The surface this binder covers is built from several helices and short loop segments of a YgjP-like metallopeptidase domain-containing protein from Lachnospiraceae. It mixes aromatic rings, methionines and prolines with charged side chains. Every structure described here, and every gain, loss or tie, is computed rather than measured.

The target, possibly one domain of the full protein: MLTFPADMTVSQKQAFEKRYRQAAASYFPMRVSYYHQFTGGTYSRITIRGQHTRWGSCSSRGTLSFNWRLMMAPPKVLDYVVVHELCHLKHMDHSRNFWNAVAEVMPDYKEQKKWLKEHGMELFVLAT

The starting minibinder, 63 residues long: SRRARLLKYFGGDREKLERFLRLDARVDRAYRKGETLAKISPDDLIFYYKNLYAFNAKEAAAR

Co-folded model of the target and the binder:
């Protein structure tokens, strides 16, 4: 069984990160494609990142980025971040219209948002 | 039943079905307890995510 990351070497952490980045590169495009049919908007590119400051982003040029650590979050939480960034294609701020768009696709989004607020820091077990 | 549809999805492969169901239950428990999936091996997580999304996509298309 795997031990907690505090017992892992730098090399082991890098190997896990590589595996998760490869998985994320496969799965995020699939989840984006699925939810895009409901959210609409236009995106040009999906990138996988490892920033410690955010789970995802949407640029004005339509680049969607996602943190590979989301592969260790429950599936509904991963999907919430996907929906969140997709909704930014039409609503660049966090207005009422933005949250209504999120709720239209994912009515229970507040549960996933709360999960990230309360437990998201725990996803950094492999990076530090 | 969902189990029966998953068995069909796995082409009758009972070992893959049981592996998936154990992971599905573990992921559900982790979500309810507010835990991450970091203690699940990368191989198991990749197997789980691949099949979860593929199965759900087939279910949505059948409706």
């Amino acid at each position: 069984m795997l031990t907690f990351p505090a017992d892992m070497t730098v090399s082991q952490k890098q190997a896990f990160e590589k595996r998760y980045r490869q998985a994320a590169a496969s799965y995020f495009p699939m989840r984006v494609s699925y939810y895009h049919q409901f959210t609409g908007g236009t995106y040009s590119r999906i990138t996988i990142r490892g920033q410690h400051t955010r789970w995802g982003s949407c640029s004005s040029r339509g680049t969607l980025s996602f943190n590979w650590r989301l592969m260790m979050a429950p599936p509904k939480v991963l999907d919430y971040v996907v929906v969140h960034e997709l909704c930014h294609l039409k609503h660049m701020d966090h207005s009422r219209n933005f949250w209504n768009a999120v709720a239209e696709v994912m009515p229970d989004y507040k549960e996933q948002k709360k999960w990230l607020k309360e437990h998201g820091m725990e996803l950094f077990v492999l990076a530090t | 039943s969902r189990r029966a549809r998953l068995l069909k999805y796995f082409g009758g492969d009972r070992e893959k079905l049981e592996r998936f169901l154990r992971l599905d239950a573990r992921v559900d428990r982790a979500y309810r307890k507010g835990e991450t999936l970091a203690k699940i091996s990368p191989d198991d997580l990749i197997f789980y995510y691949k099949n979860l999304y593929a199965f759900n996509a087939k279910e949505a298309a059948a409706r």

At the start, the binder meets the target through its second helix (V27, Y31), the loop that follows (G34, T36, L37, K39) and one face of its third helix (P42 to Y53). Each mutant is made from the best design so far and compared with it, and all mutations are in the binder.

If G34N and Y53Q go into the binder, is the predicted complex more or less stable?

Much less stable. The backbone of G34 hydrogen-bonds to target H119, and Y53 lies against target M30 and R31. The mutant cannot be placed reliably, so its contacts are unknown. The loop may need glycine's flexibility, or glutamine may cover too little of the target helix.

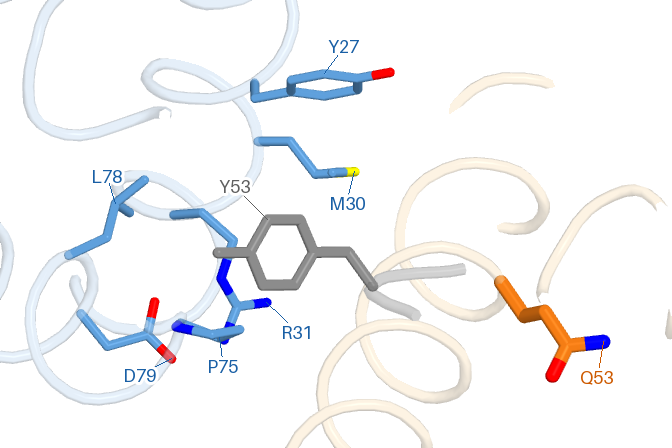
Y53Q on the earlier design's pose near target Y27, M30 and R31, with the old side chain gray, the new one orange and target residues blue. In every panel, a dashed line is a polar contact in that particular model; the description keeps to bonds found in a majority of the models.

Would G34N with L45F be expected to disrupt binding?

Yes, severely, and no trustworthy binding position emerges. Besides altering the same loop glycine, this mutant replaces a third-helix leucine that rests on target Y20 and M72. A rigid ring may fit poorly there, but G34N could also account for both losses.

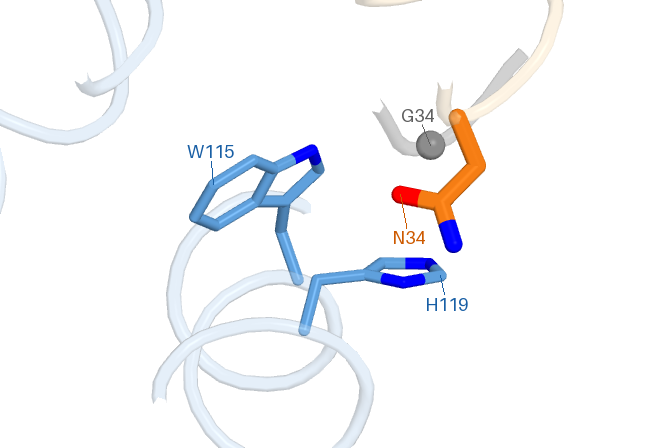
G34N on the earlier design's pose, beside target W115 and H119.

What is the predicted binding consequence of L45Q with L52F?

Decline, and a steep one. Glutamine brings a polar amide to the site facing target Y20 and M72, while phenylalanine enlarges a side chain that touches target P75. Either could spoil a close nonpolar fit, although the mutant's placement is too uncertain to show how.

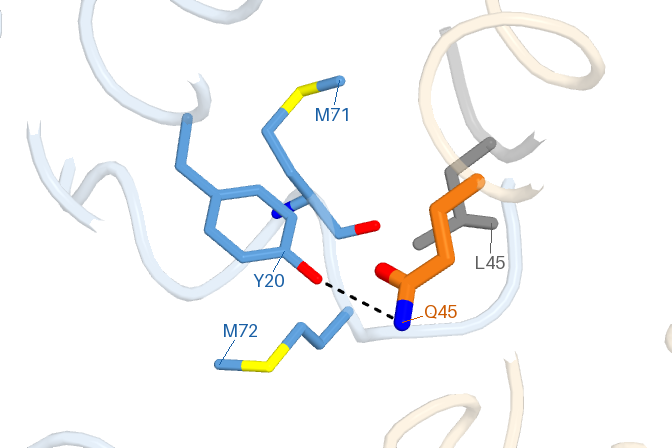
L45Q with target Y20, M71 and M72.

Does the mutant carrying I46A and Y49Q gain or lose predicted affinity?

It loses a great deal and has no dependable pose. In the starting design, I46 touches target A23, while Y49 sits among target Y27, M71, P75 and L78 and hydrogen-bonds to the backbone of target A73. Glutamine probably cannot fill the tyrosine's space, though this pair does not separate the two mutations.

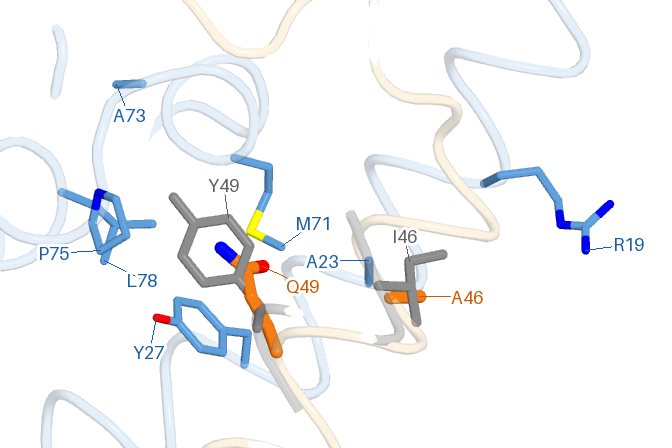
Y49Q and I46A among target A23, Y27, M71, A73 and P75.

With E35M and T36F in the binder, is the modelled complex more or less stable?

Far less stable, with no clear arrangement of the partners. In the original loop, E35 only grazes target P74 and W115, whereas T36 lies against target W115, E122 and L123. Adding hydrophobic bulk does not help here, perhaps because the loop has little room for it.

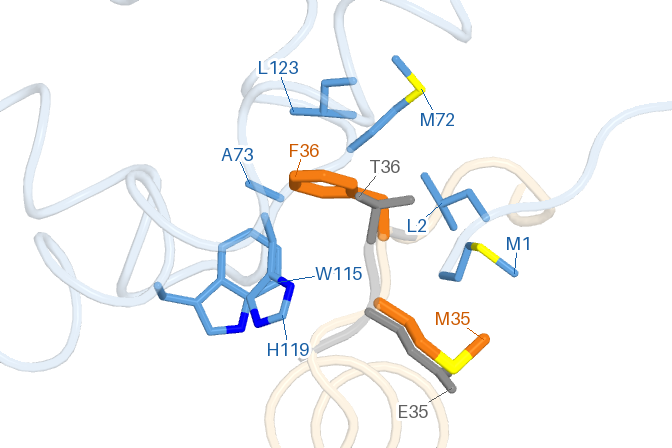
T36F and E35M near target M72, W115, H119 and L123.

Are Y31R and L37I predicted to disrupt binding?

Yes, badly enough that the new contacts cannot be read. Y31 leans on target P74, K76 and W115 and hydrogen-bonds to target Q112, while L37 pairs its backbone with that of target M72. Arginine would put a positive charge near the target's lysine, and isoleucine's branch beside the main chain might disturb the backbone pairing.

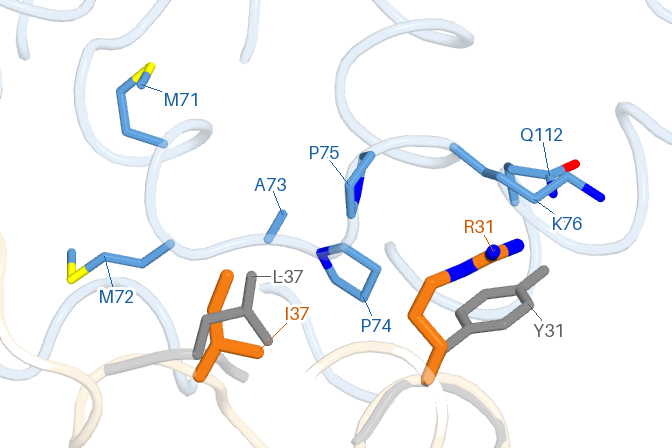
Y31R and L37I on the earlier design's pose, with target M72, P74, K76 and Q112.

What verdict describes the computed effect of Y31W with K50E on binding?

Improvement. W31 keeps the tyrosine's contacts with target P74, K76 and W115, trades the hydrogen bond to target Q112 for packing, and reaches target V77 and E111. K50 touches target Y27, whereas E50 has no lasting partner. The broader ring is a plausible cause, but neither mutation is tested alone. Both are carried forward in the new best design so far.

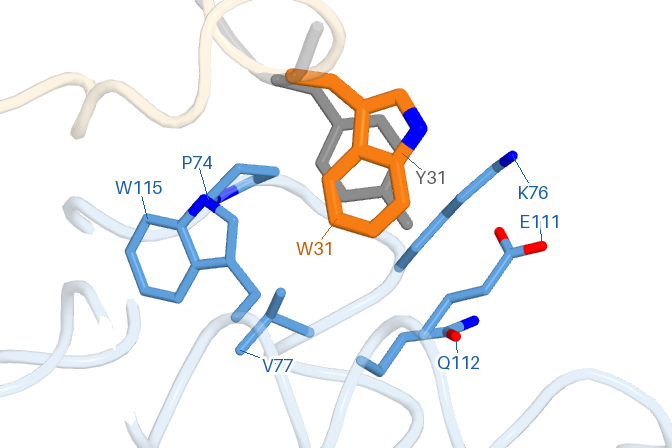
Y31W with target P74, K76, V77, E111, Q112 and W115.

Is predicted affinity gained or lost with W31F and Y53K?

Lost, by a wide margin. Tryptophan's broad footprint gives way to F31 touching only target P75. Y53 spans target Y27, M30 and R31, of which K53 keeps just M30. The binder also shifts, drawing its A30 and L37 onto target P75 and breaking the bond from G34 to target H119. Reduced coverage at either mutated site could explain the loss.

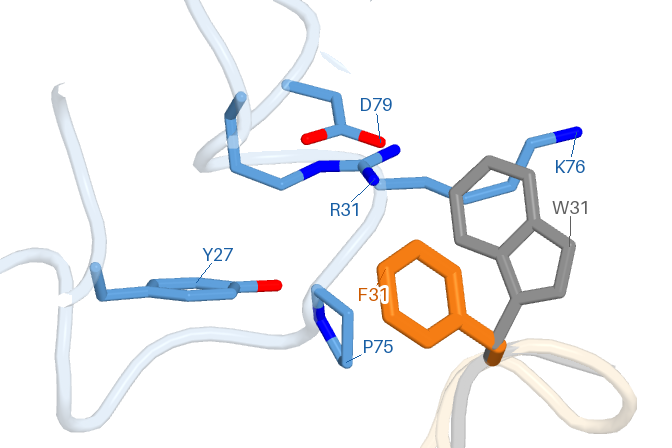
W31F near target P75, K76 and D79, with the old binder laid onto the new pose.

If the binder takes on L37F and D43E, should we expect a more or less stable complex?

A much less stable one, with no reliable geometry. L37 fits against target M72, A73 and P74, and D43 forms a salt bridge with target R19. Phenylalanine may crowd the meeting of the two loops, while glutamate keeps the charge but may hold it at the wrong distance.

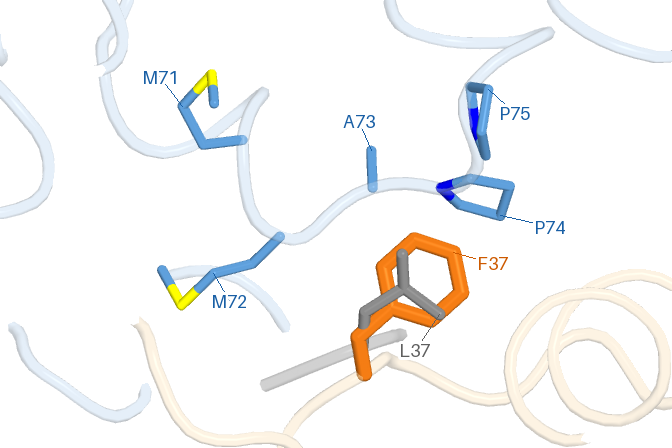
L37F on the earlier design's pose, beside target M71 through P75.

Would W31R together with G34N disrupt the modelled binding?

Yes, heavily, leaving the binder without a definite position. The ring that covers target P74, K76 and W115 is gone, as is the glycine bonded to target H119. Both new residues have appeared in earlier losing pairs, which casts suspicion on each without isolating either.

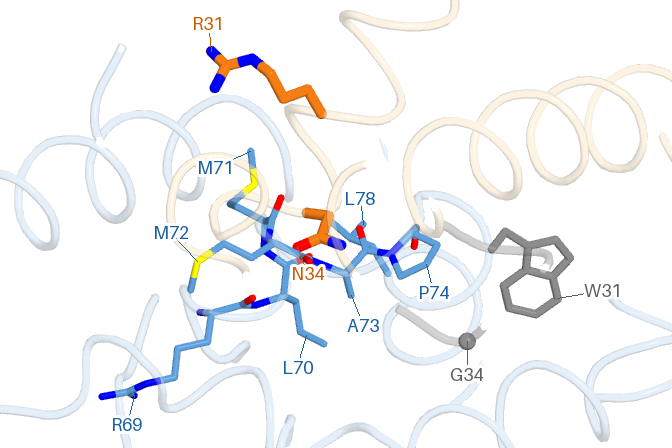
W31R and G34N on the earlier design's pose, with target R69 through P74 and L78.

Which word sums up the predicted binding change from P42M with I46D?

None, or close to it. P42 touches target F16 and Y20, whereas M42 lies along target R19, Y20 and A23. D46 gives up isoleucine's contacts with target R19 and A23 and merely brushes target Y27. Elsewhere, backbone hydrogen bonds to target W115 appear as the one to target H119 disappears. Gains and losses may cancel, and neither mutation is kept.

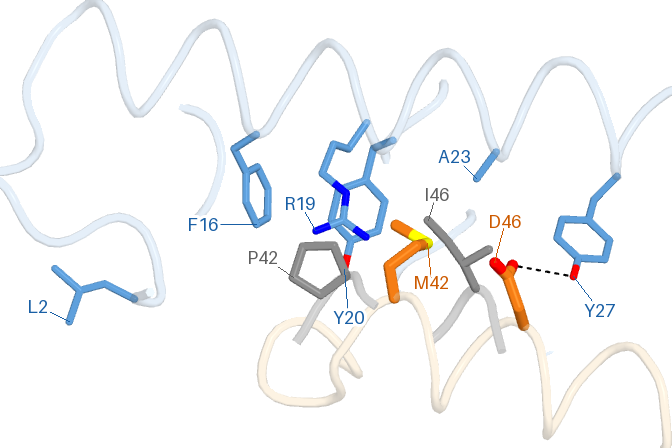
P42M and I46D with target F16, R19, Y20, A23 and Y27.

Do L37Y and Y49W raise or lower the computed affinity?

They lower it sharply, and the mutant finds no convincing seat on the target. Both original residues combine packing with a hydrogen bond to the target's main chain, L37 to target M72 and Y49 to target A73. Both replacements are larger, and tryptophan also lacks tyrosine's hydroxyl. Crowding around this target loop is a reasonable guess, but it cannot be assigned to either site.

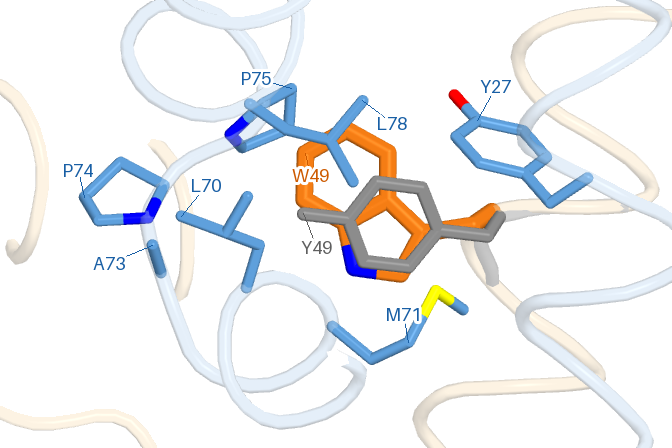
Y49W on the earlier design's pose, among target Y27, M71, A73, P75 and L78.

If R29E and Y53R go into the binder, is the computed complex more or less stable?

More stable, and this mutant becomes the best design so far. Position 29 makes no steady contact before or after. R53 leaves the tyrosine's neighbours, target Y27 and R31, keeps target M30 and adds target S26 and P29. The binder shifts too: its A30 replaces V27 on target P75, and W31 moves off target P74 and V77 onto P75 and D79. Arginine's long chain and flat tip may suit the helix around target M30 better than glutamine or lysine, although the charge reversal at 29 could contribute indirectly.

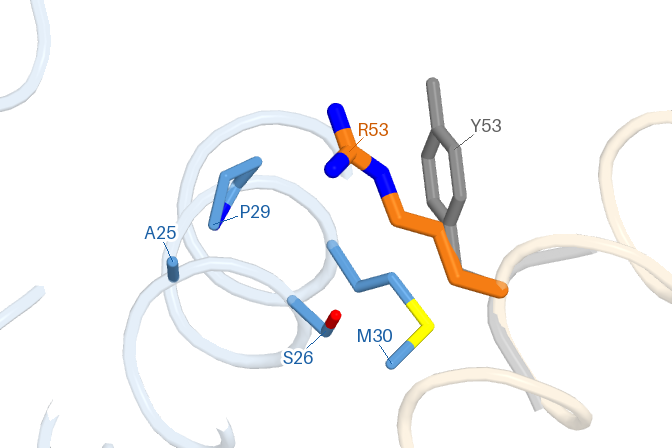
Y53R with target A25, S26, P29 and M30, the old binder laid onto the new pose.

Would D24E and A57K be expected to disrupt binding?

No, predicted binding looks undisturbed. Position 24 is in the binder's second helix and position 57 in its third, and neither touches the target consistently with its old or new side chain. Glutamate and lysine both sit comfortably in helices, so a tie is unsurprising. The best design so far stays as it is.

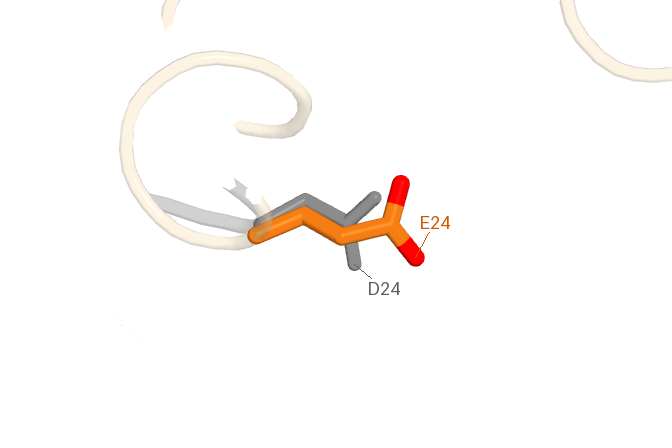
D24E, with no target residue close enough to be drawn.

What do D24E and I46A together do to predicted binding?

Improvement. E24 again has no regular target partner. I46 rests on target R19, Q22 and A23, while the small A46 touches only A23. In the binder's loop, T36 now meets target A73 and L37 pairs its backbone with that same residue. Meanwhile Y49 lets go of target M30, and E50 loses a hydrogen bond to target Q22.

Because D24E has just appeared in a tie, I46A is the likelier cause, perhaps because trimming the side chain lets the helix and loop settle more comfortably. That also points to Y49Q as the trouble in the earlier mutant containing I46A, although the surrounding design has since changed. Both D24E and I46A are carried forward.

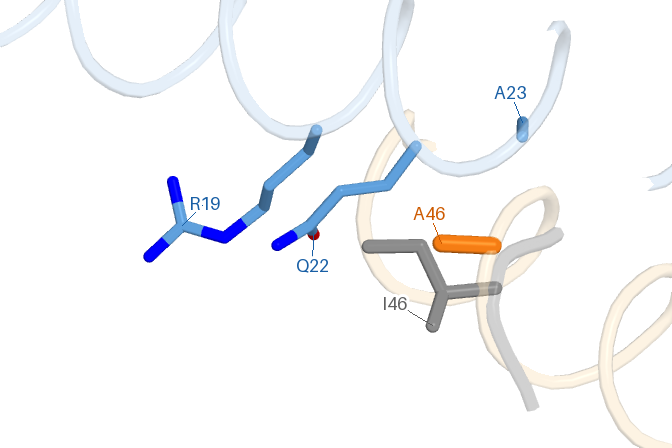
I46A beside target R19, Q22 and A23.

Does the mutant with E35T and P42V gain or lose modelled affinity?

It loses heavily, and where it would sit is unclear. E35 only skims target P74 and P75, while P42, at the start of the third helix, nestles against target F16, R19 and Y20. Proline does not seem indispensable, since methionine at 42 is part of an earlier tie. Threonine and valine both branch next to the backbone and might distort the loop or the helix's first turn, but the contacts do not settle the matter.

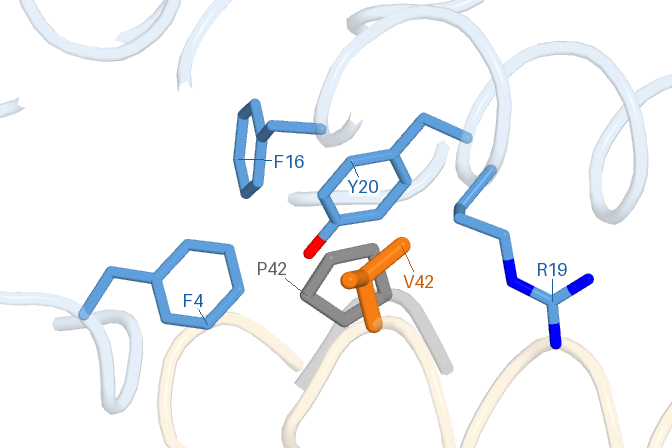
P42V with target F4, F16, R19 and Y20.

With L37H and L45F in the binder, is the predicted complex more or less stable?

Far less stable, with no well-defined interface. L37 pairs its backbone with target A73 and touches target P75, and L45 lies on target Y20. Each leucine is exchanged for a flat, rigid ring, a polar one in the case of histidine. Every mutant that alters either leucine does poorly, which suggests that their shape matters, though a second mutation is always present.

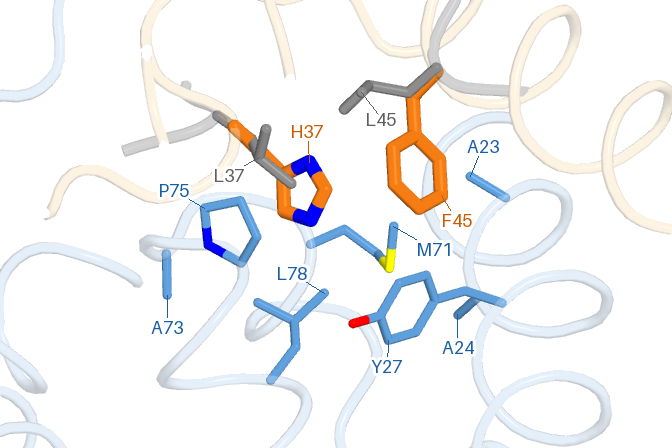
L37H and L45F on the earlier design's pose, near target Y27, M71, A73 and P75.

The best design overall carries D24E, R29E, Y31W, I46A, K50E and Y53R. It is predicted to be far better than the start, and its interface is modelled with confidence.

Its sequence: SRRARLLKYFGGDREKLERFLRLEARVDEAWRKGETLAKISPDDLAFYYENLRAFNAKEAAAR

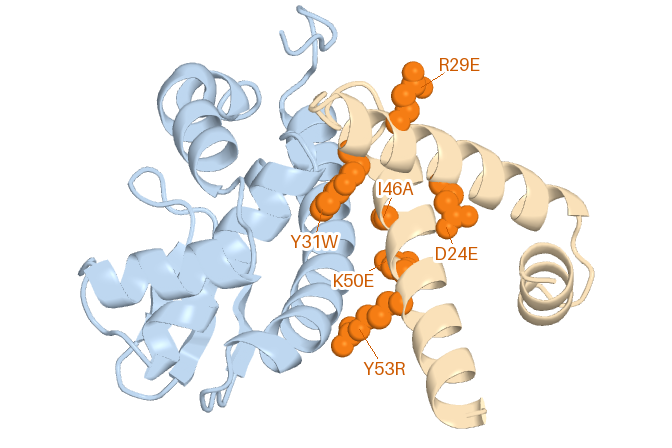
The whole final complex, with the target pale blue, the binder pale orange and the side chains that differ from the start as orange spheres.

Against this target, the predictions favor a binder that lays one helix along target F16 to M30 while a loop and another helix hold the stretch from target M71 to D79. On the binder's third helix, the favored pattern is proline at 42 against target F16, R19 and Y20, aspartate at 43 for the salt bridge to target R19, leucine at 45 on target Y20, and a small alanine at 46 opposite target A23. Tyrosine at 49 meets target Y27 and M71, and leucine at 52 meets target M30. Arginine at 53 stretches over target S26, P29 and M30 and hydrogen-bonds to the backbone of target A25.

On the other side, the predictions favor the broad ring of tryptophan at 31 against target P75, K76 and D79, with the binder's A30 also on that proline. The loop does best unchanged, with glycine at 34, threonine at 36 on target A73 and P74, leucine at 37 pairing backbones with target A73, and alanine at 38 on target L2 and M72.

They disfavor asparagine at 34, added bulk in the loop, valine at 42, arginine or phenylalanine at 31, glutamine or lysine at 53, and every tested replacement of L37, L45 or Y49. Since all mutations come in pairs, these warnings are firmest where the losses recur with different partners, at binder positions 31, 34, 37, 45 and 49.